The target is a DUF1828 domain-containing protein from Companilactobacillus. Its binding site spans a helical face, neighbouring loops and part of a strand, and the binder is a nanobody.

Target sequence: MDTVEMRKAYFEWLRENEKYTELSTNSIRIETPFLDNSLEHIVLYVTNDNPKIIITDNGRTLDNLETHGFTFKIGSPRYILLHSILKMFDLDIFDGEVHIECMEEDFPFAKQKILQGLIRINDLTFLNDVD

Starting nanobody: QVQLQESGGGLVQAGGSLRLSCAASGTDISYNIMGWYRQAPGKERELVAGITINRRTYYADSVKSRFTISRDNAKNTVYLQMNSLKPEDTAVYYCAAKPITSYTFSYWGQGTQVTVSS

In silico complex, binder last:
Amino acid sequence: MDTVEMRKAYFEWLRENEKYTELSTNSIRIETPFLDNSLEHIVLYVTNDNPKIIITDNGRTLDNLETHGFTFKIGSPRYILLHSILKMFDLDIFDGEVHIECMEEDFPFAKQKILQGLIRINDLTFLNDVD
Amino acid sequence: QVQLQESGGGLVQAGGSLRLSCAASGTDISYNIMGWYRQAPGKERELVAGITINRRTYYADSVKSRFTISRDNAKNTVYLQMNSLKPEDTAVYYCAAKPITSYTFSYWGQGTQVTVSS
């Protein structure tokens, strides 16, 4: 087992399976190889909000959960865990969109935070509340 | 029962400062986006400032750089520091709370009058 070859293979796979598409001069779409609870690829959107950037899921995560009947009643276990996930990964919700703001140089850390947060939010479907 | 109680309003000369406070009970504001709205006579209520659970802030253009929103989750209280006040800032100011999954502000205070004389 060769650590150099294993690291190289994974990064080459990431490069081939993660697609950055410029939507405009101030907007990028990132198609990631990470999966949501519907086994669809998680897509991120990066916009310039001078002097910072915003990374968001464009509302897809919460919309998918709500469309499949998973609600966030105030005080419910799912609501409390959502709040904990948002605090843990420095995420906020605005108009149903999960997002993080950062300076451009912090993009790699911010991207990792929102990806982990979105995966954890998707796992809230494991808390069945009969809706 | 959720209650939001504003204080700190009053009469002030143009160029002066006021600090509004909003004490919450029956809810933990750390689970809420907090905001200040204002309504002048004959006008619609407008969002003046907002602060998220992670302390990201929003300001209306008319108050940007003059007003500062902050939150103290340990005291369950949100503040609005208003500097360089102008007569057009005269309004009733309302504290509001939006649970993290709500699209709208669900809880409202009774309001506090701010009057800026020229």

Numbering runs sequentially along each chain, without an antibody scheme. Initially, the nanobody's CDR1 lies against target Y79 and H83, CDR2 meets the stretch from L86 to D92, and CDR3 reaches F72, I74, Y79 and D95. All structures and effects described here are computational predictions, not measurements. Each round makes one mutation in the parent sequence, the best design so far.

## Round 1: P99W

Binder P99, in CDR3, rests against target I74. What happens when it becomes tryptophan?

Predicted binding is reduced, and the mutation is dropped. The model finds no reliable placement for the nanobody, perhaps because the large indole cannot fit here.

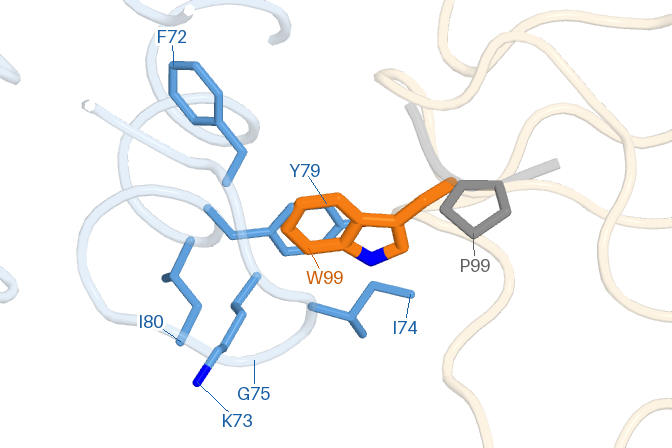
P99W is overlaid on the parent's pose near target I74 and Y79, with the old side chain gray, the new one orange and target residues blue. Throughout, dashed lines are the polar contacts of just the one model drawn; the text goes by what most predictions agree on, which may be fewer bonds.

## Round 2: I33F

In CDR1, I33 only grazes target I93. How does phenylalanine compare?

Predicted binding is essentially unchanged, so the parent sequence stays. The new ring lies against target F94, but this contact brings no evident net benefit.

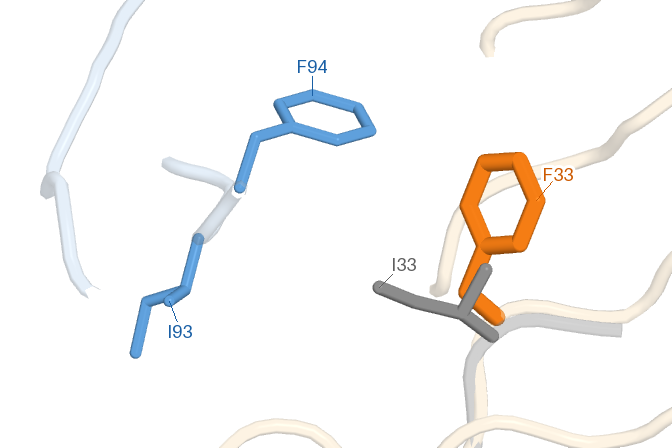
I33F is shown beside target I93 and F94.

## Round 3: Y103L

Y103 in CDR3 leans on target D95. What follows from substituting leucine?

The predicted effect is negative, and tyrosine remains. No dependable complex emerges. A purely hydrocarbon side chain may be a poorer neighbour for aspartate than tyrosine, with its polar hydroxyl.

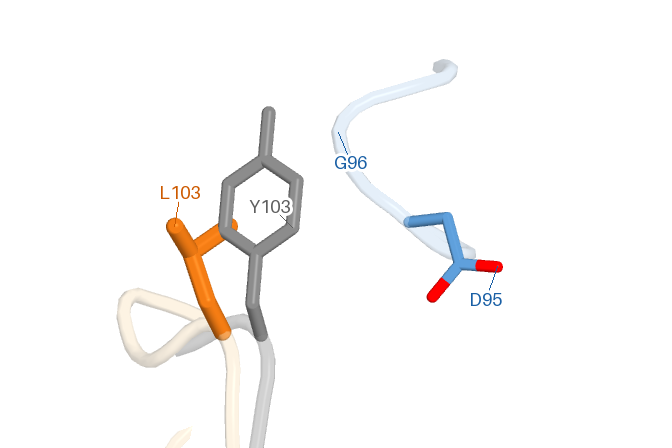
Y103L is superimposed on the parent's pose beside target D95 and G96.

## Round 4: I53Y

CDR2 residue I53 sits against target L86 and K87, and its backbone hydrogen-bonds to K87. How does tyrosine fare here?

By the model, this variant is less likely to bind, and it is set aside. Its position on the target is uncertain, possibly because the long, rigid ring crowds the helix.

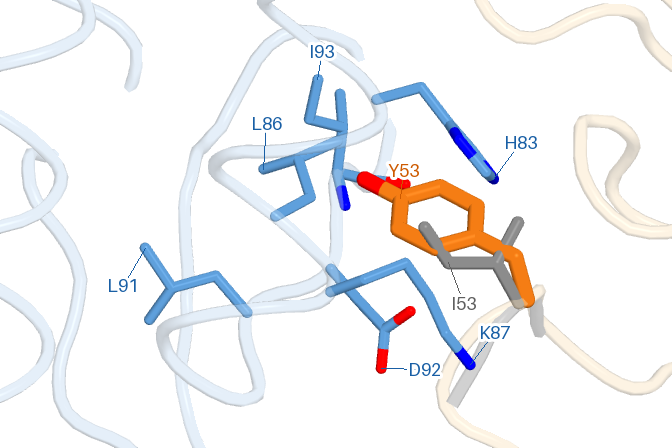
I53Y is laid onto the parent's pose near target H83, L86 and K87.

## Round 5: Y103W

What if binder Y103, which contacts target D95, becomes the larger aromatic tryptophan?

Predicted binding is reduced, leaving the parent sequence in place. The model cannot settle on a bound arrangement. Together with the leucine result, this suggests that tyrosine's shape or hydroxyl matters more than hydrophobicity or aromaticity alone.

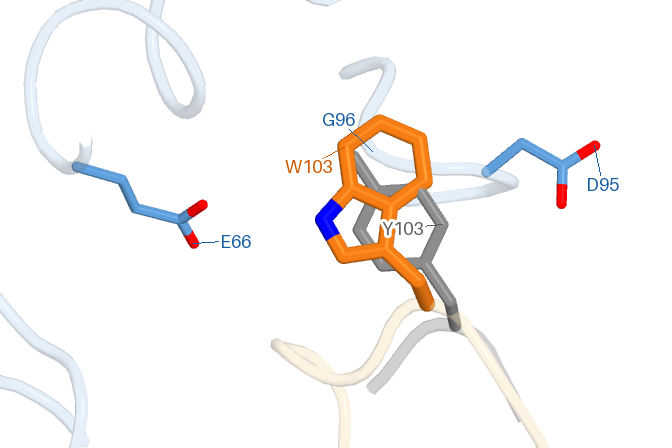
Y103W appears with target E66, D95 and G96.

## Round 6: Y107N

Y107 in CDR3 brushes target I74. What does a small, polar asparagine do in its place?

The predicted effect is roughly neutral, and the mutation is not adopted. N107 makes no lasting contact with the target, so the tyrosine's light touch appears dispensable.

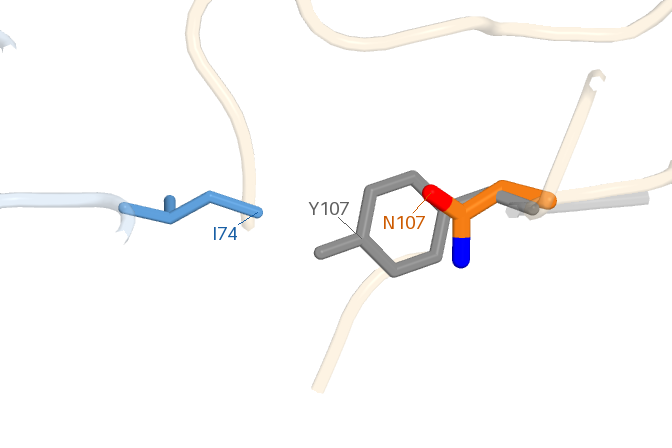
Y107N is shown with target I74.

## Round 7: I53F

Binder I53 lies against target L86 and K87. What is the effect of phenylalanine, an aromatic residue without a hydroxyl?

The model rates the variant less likely to bind, so isoleucine stays. No trustworthy pose is found. Since both rings fare poorly, their bulk or flat shape is a likelier cause than tyrosine's hydroxyl.

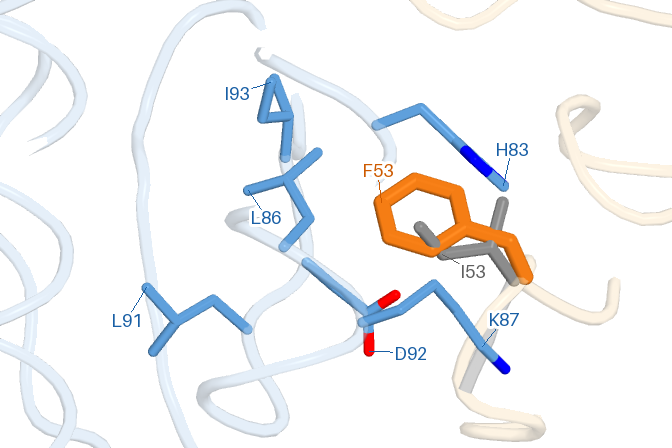
I53F is overlaid on the parent's pose among target H83, L86, K87 and I93.

## Round 8: T101W

T101 in CDR3 nestles against target F72 and Y79. How does tryptophan do among these aromatic neighbours?

Its predicted effect is negative, and it is discarded. The nanobody is no longer placed with confidence. Aromatic rings can pair well, but a space that suits threonine may be too small for an indole.

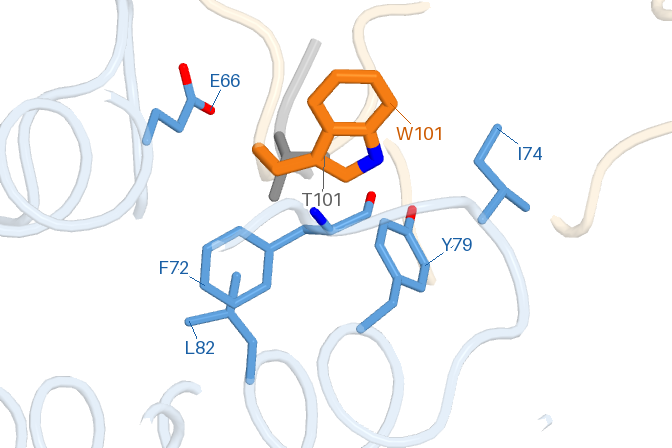
T101W is drawn with target F72, I74, Y79 and L82.

## Round 9: T52N

In CDR2, T52 both touches and hydrogen-bonds to target D92. What comes of exchanging it for asparagine?

The exchange reduces predicted binding, and threonine is retained. There is no reliable structure to inspect. Asparagine can also donate hydrogen bonds, but its longer reach may misalign the donor with D92.

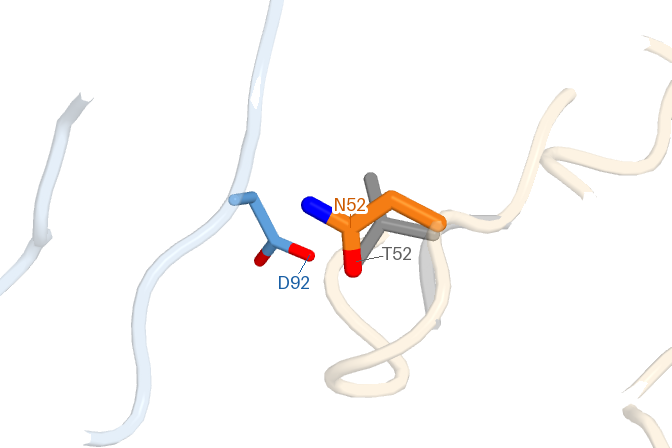
T52N is superimposed on the parent's pose next to target D92.

## Round 10: Y107L

Binder Y107 has only a glancing contact with target I74. What happens with hydrophobic leucine there?

Predicted binding is reduced, and the parent sequence stands. The model yields no convincing complex. Because asparagine is tolerated here, loss of the ring is not a sufficient reason, and the contacts leave this result unexplained.

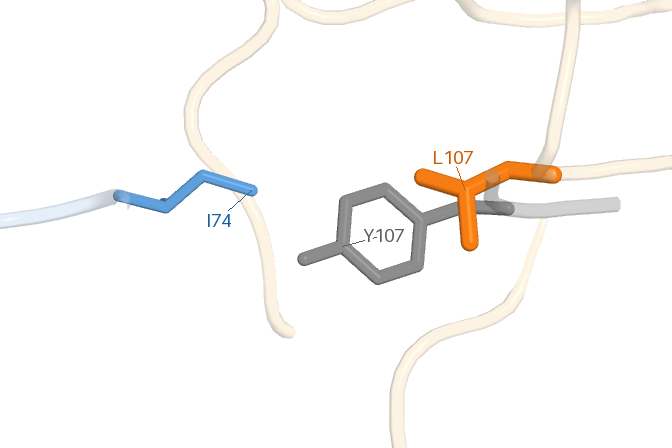
Y107L appears alongside target I74.

## Round 11: I53R

What if binder I53, lying against target L86 and K87, becomes positively charged arginine?

The nanobody is less likely to bind, by the model, and the mutation is rejected. Its docking is uncertain. Repulsion from K87 may contribute, but arginine, tyrosine and phenylalanine are all larger than isoleucine, making poor fit the simplest shared explanation.

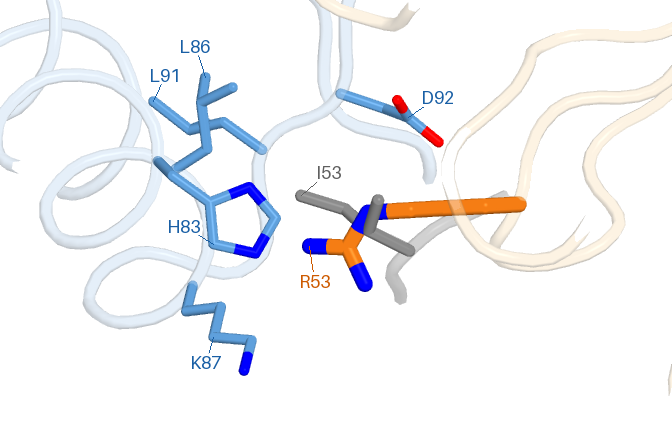
I53R is shown near target H83, L86, K87 and D92.

## Round 12: R56S

R56 in CDR2 forms salt bridges with target D90 and D92, hydrogen-bonds to the D90 backbone and touches E101. How does serine compare?

The predicted effect is negative, so arginine is kept. No well-defined pose results. Short, neutral serine probably cannot replace either the reach or the charge that suits this acidic patch.

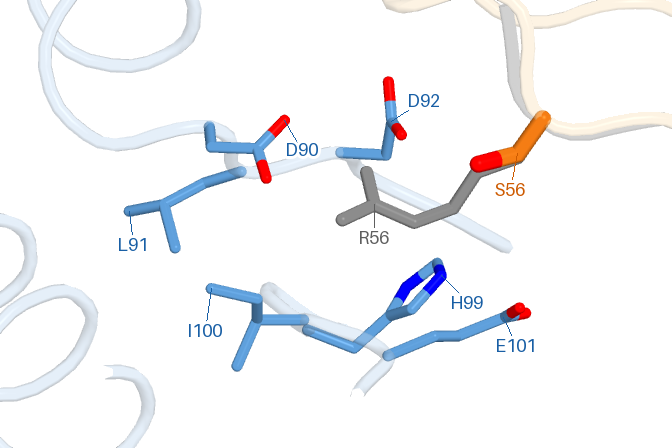
R56S is laid onto the parent's pose near target D90, D92 and E101.

## Round 13: P99S

Binder P99 contacts target I74. What happens when serine replaces its constrained ring?

Predicted binding is improved, and this variant becomes the parent sequence. S99 keeps the I74 contact and adds target Y79. Elsewhere, binder I33 and Y58 now meet target F94, and binder I53 meets H83. Packing is lost between binder N54 and target D90, binder I100 and L82, and binder T101 and Y79.

These scattered changes suggest that a small, more flexible residue lets the nanobody reseat itself. Tryptophan also removes proline's constraint, but presumably adds too much bulk.

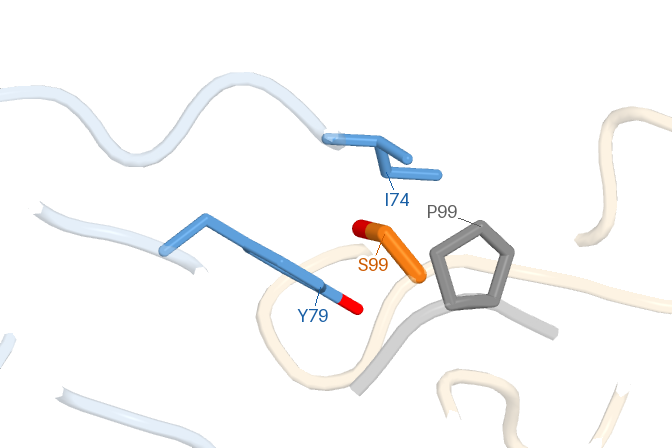
P99S is drawn with target I74 and Y79.

## Round 14: Y58R

In the parent sequence carrying P99S, CDR2 residue Y58 rests on target F94 and hydrogen-bonds to target H99. What does arginine do here?

Predicted binding is greatly improved, and Y58R is carried forward. R58 still lies against F94, but trades the H99 hydrogen bond for a salt bridge with target D95. Binder T52 also gains contact with F94, and binder K98 hydrogen-bonds to the F94 backbone, while the bond from binder I53's backbone to target K87 disappears.

Arginine likely suits this loop because its long side chain can cover the aromatic ring while its charged tip pairs with the adjacent aspartate.

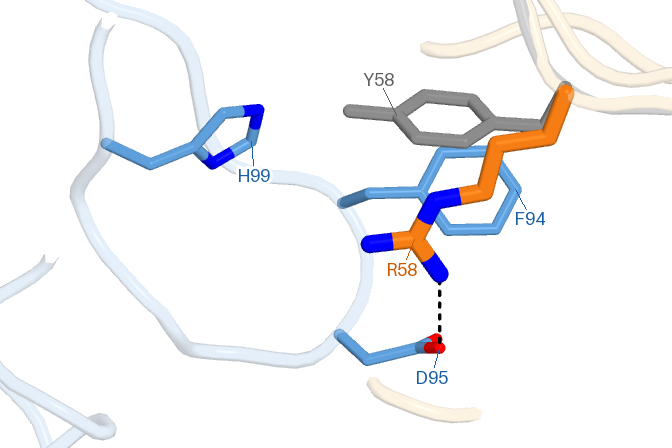
Y58R is shown with target F94, D95 and H99.

## Round 15: N32L

N32 in CDR1 scarcely reaches target I74. With P99S and Y58R in place, what is the effect of leucine?

The model finds this variant more likely to bind, and the mutation joins the parent sequence. L32 settles against I74, and binder I100 regains its contact with target L82. Leucine is close to asparagine in size, but its nonpolar surface is probably a better partner for isoleucine.

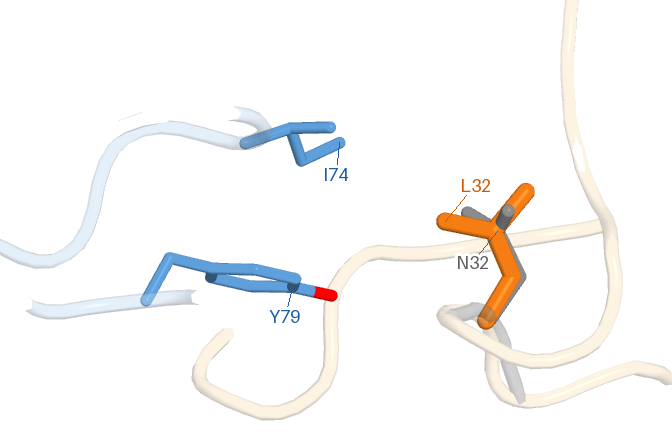
N32L appears beside target I74 and Y79.

## What this target wants from a binder

The best design combines P99S, Y58R and N32L. Its interface is confidently modelled, and its predicted binding is greatly improved over the start.

Final nanobody: QVQLQESGGGLVQAGGSLRLSCAASGTDISYLIMGWYRQAPGKERELVAGITINRRTRYADSVKSRFTISRDNAKNTVYLQMNSLKPEDTAVYYCAAKSITSYTFSYWGQGTQVTVSS

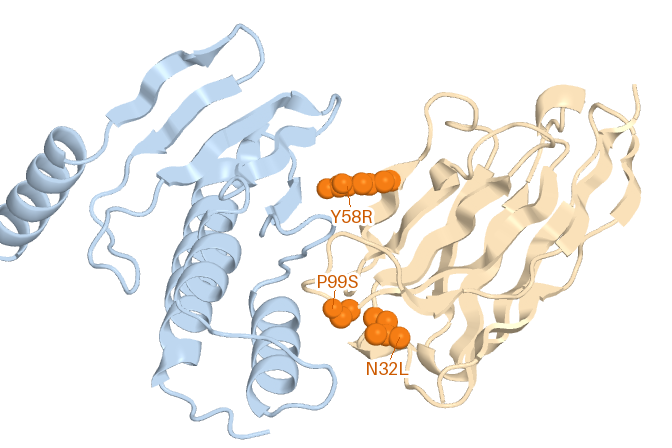
The final complex shows the target in pale blue and the binder in pale orange, with side chains that differ from the start as orange spheres.

The predictions favor long, positive side chains facing the target's acidic loops: binder R56 at D90 and D92, and R58 and K98 at D95. Binder T52 supplies a short hydrogen-bond donor for D92, while N54, never varied, bonds to the nearby target backbone. Target F94 is covered by binder I33, L47, T52 and R58.

Around the helix and its preceding loop, they favor moderate or small side chains: leucine at binder position 32 against target I74, isoleucine at 53 against H83 and K87, serine at 99 and threonine at 101. Binder Y31 and I100 also line this helix, though neither is tested.

The predictions argue against enlarging binder positions 53, 99 or 101, removing R56's charge and reach, or replacing T52 with asparagine. They also prefer tyrosine to leucine or tryptophan at 103 and, for unclear reasons, to leucine at 107.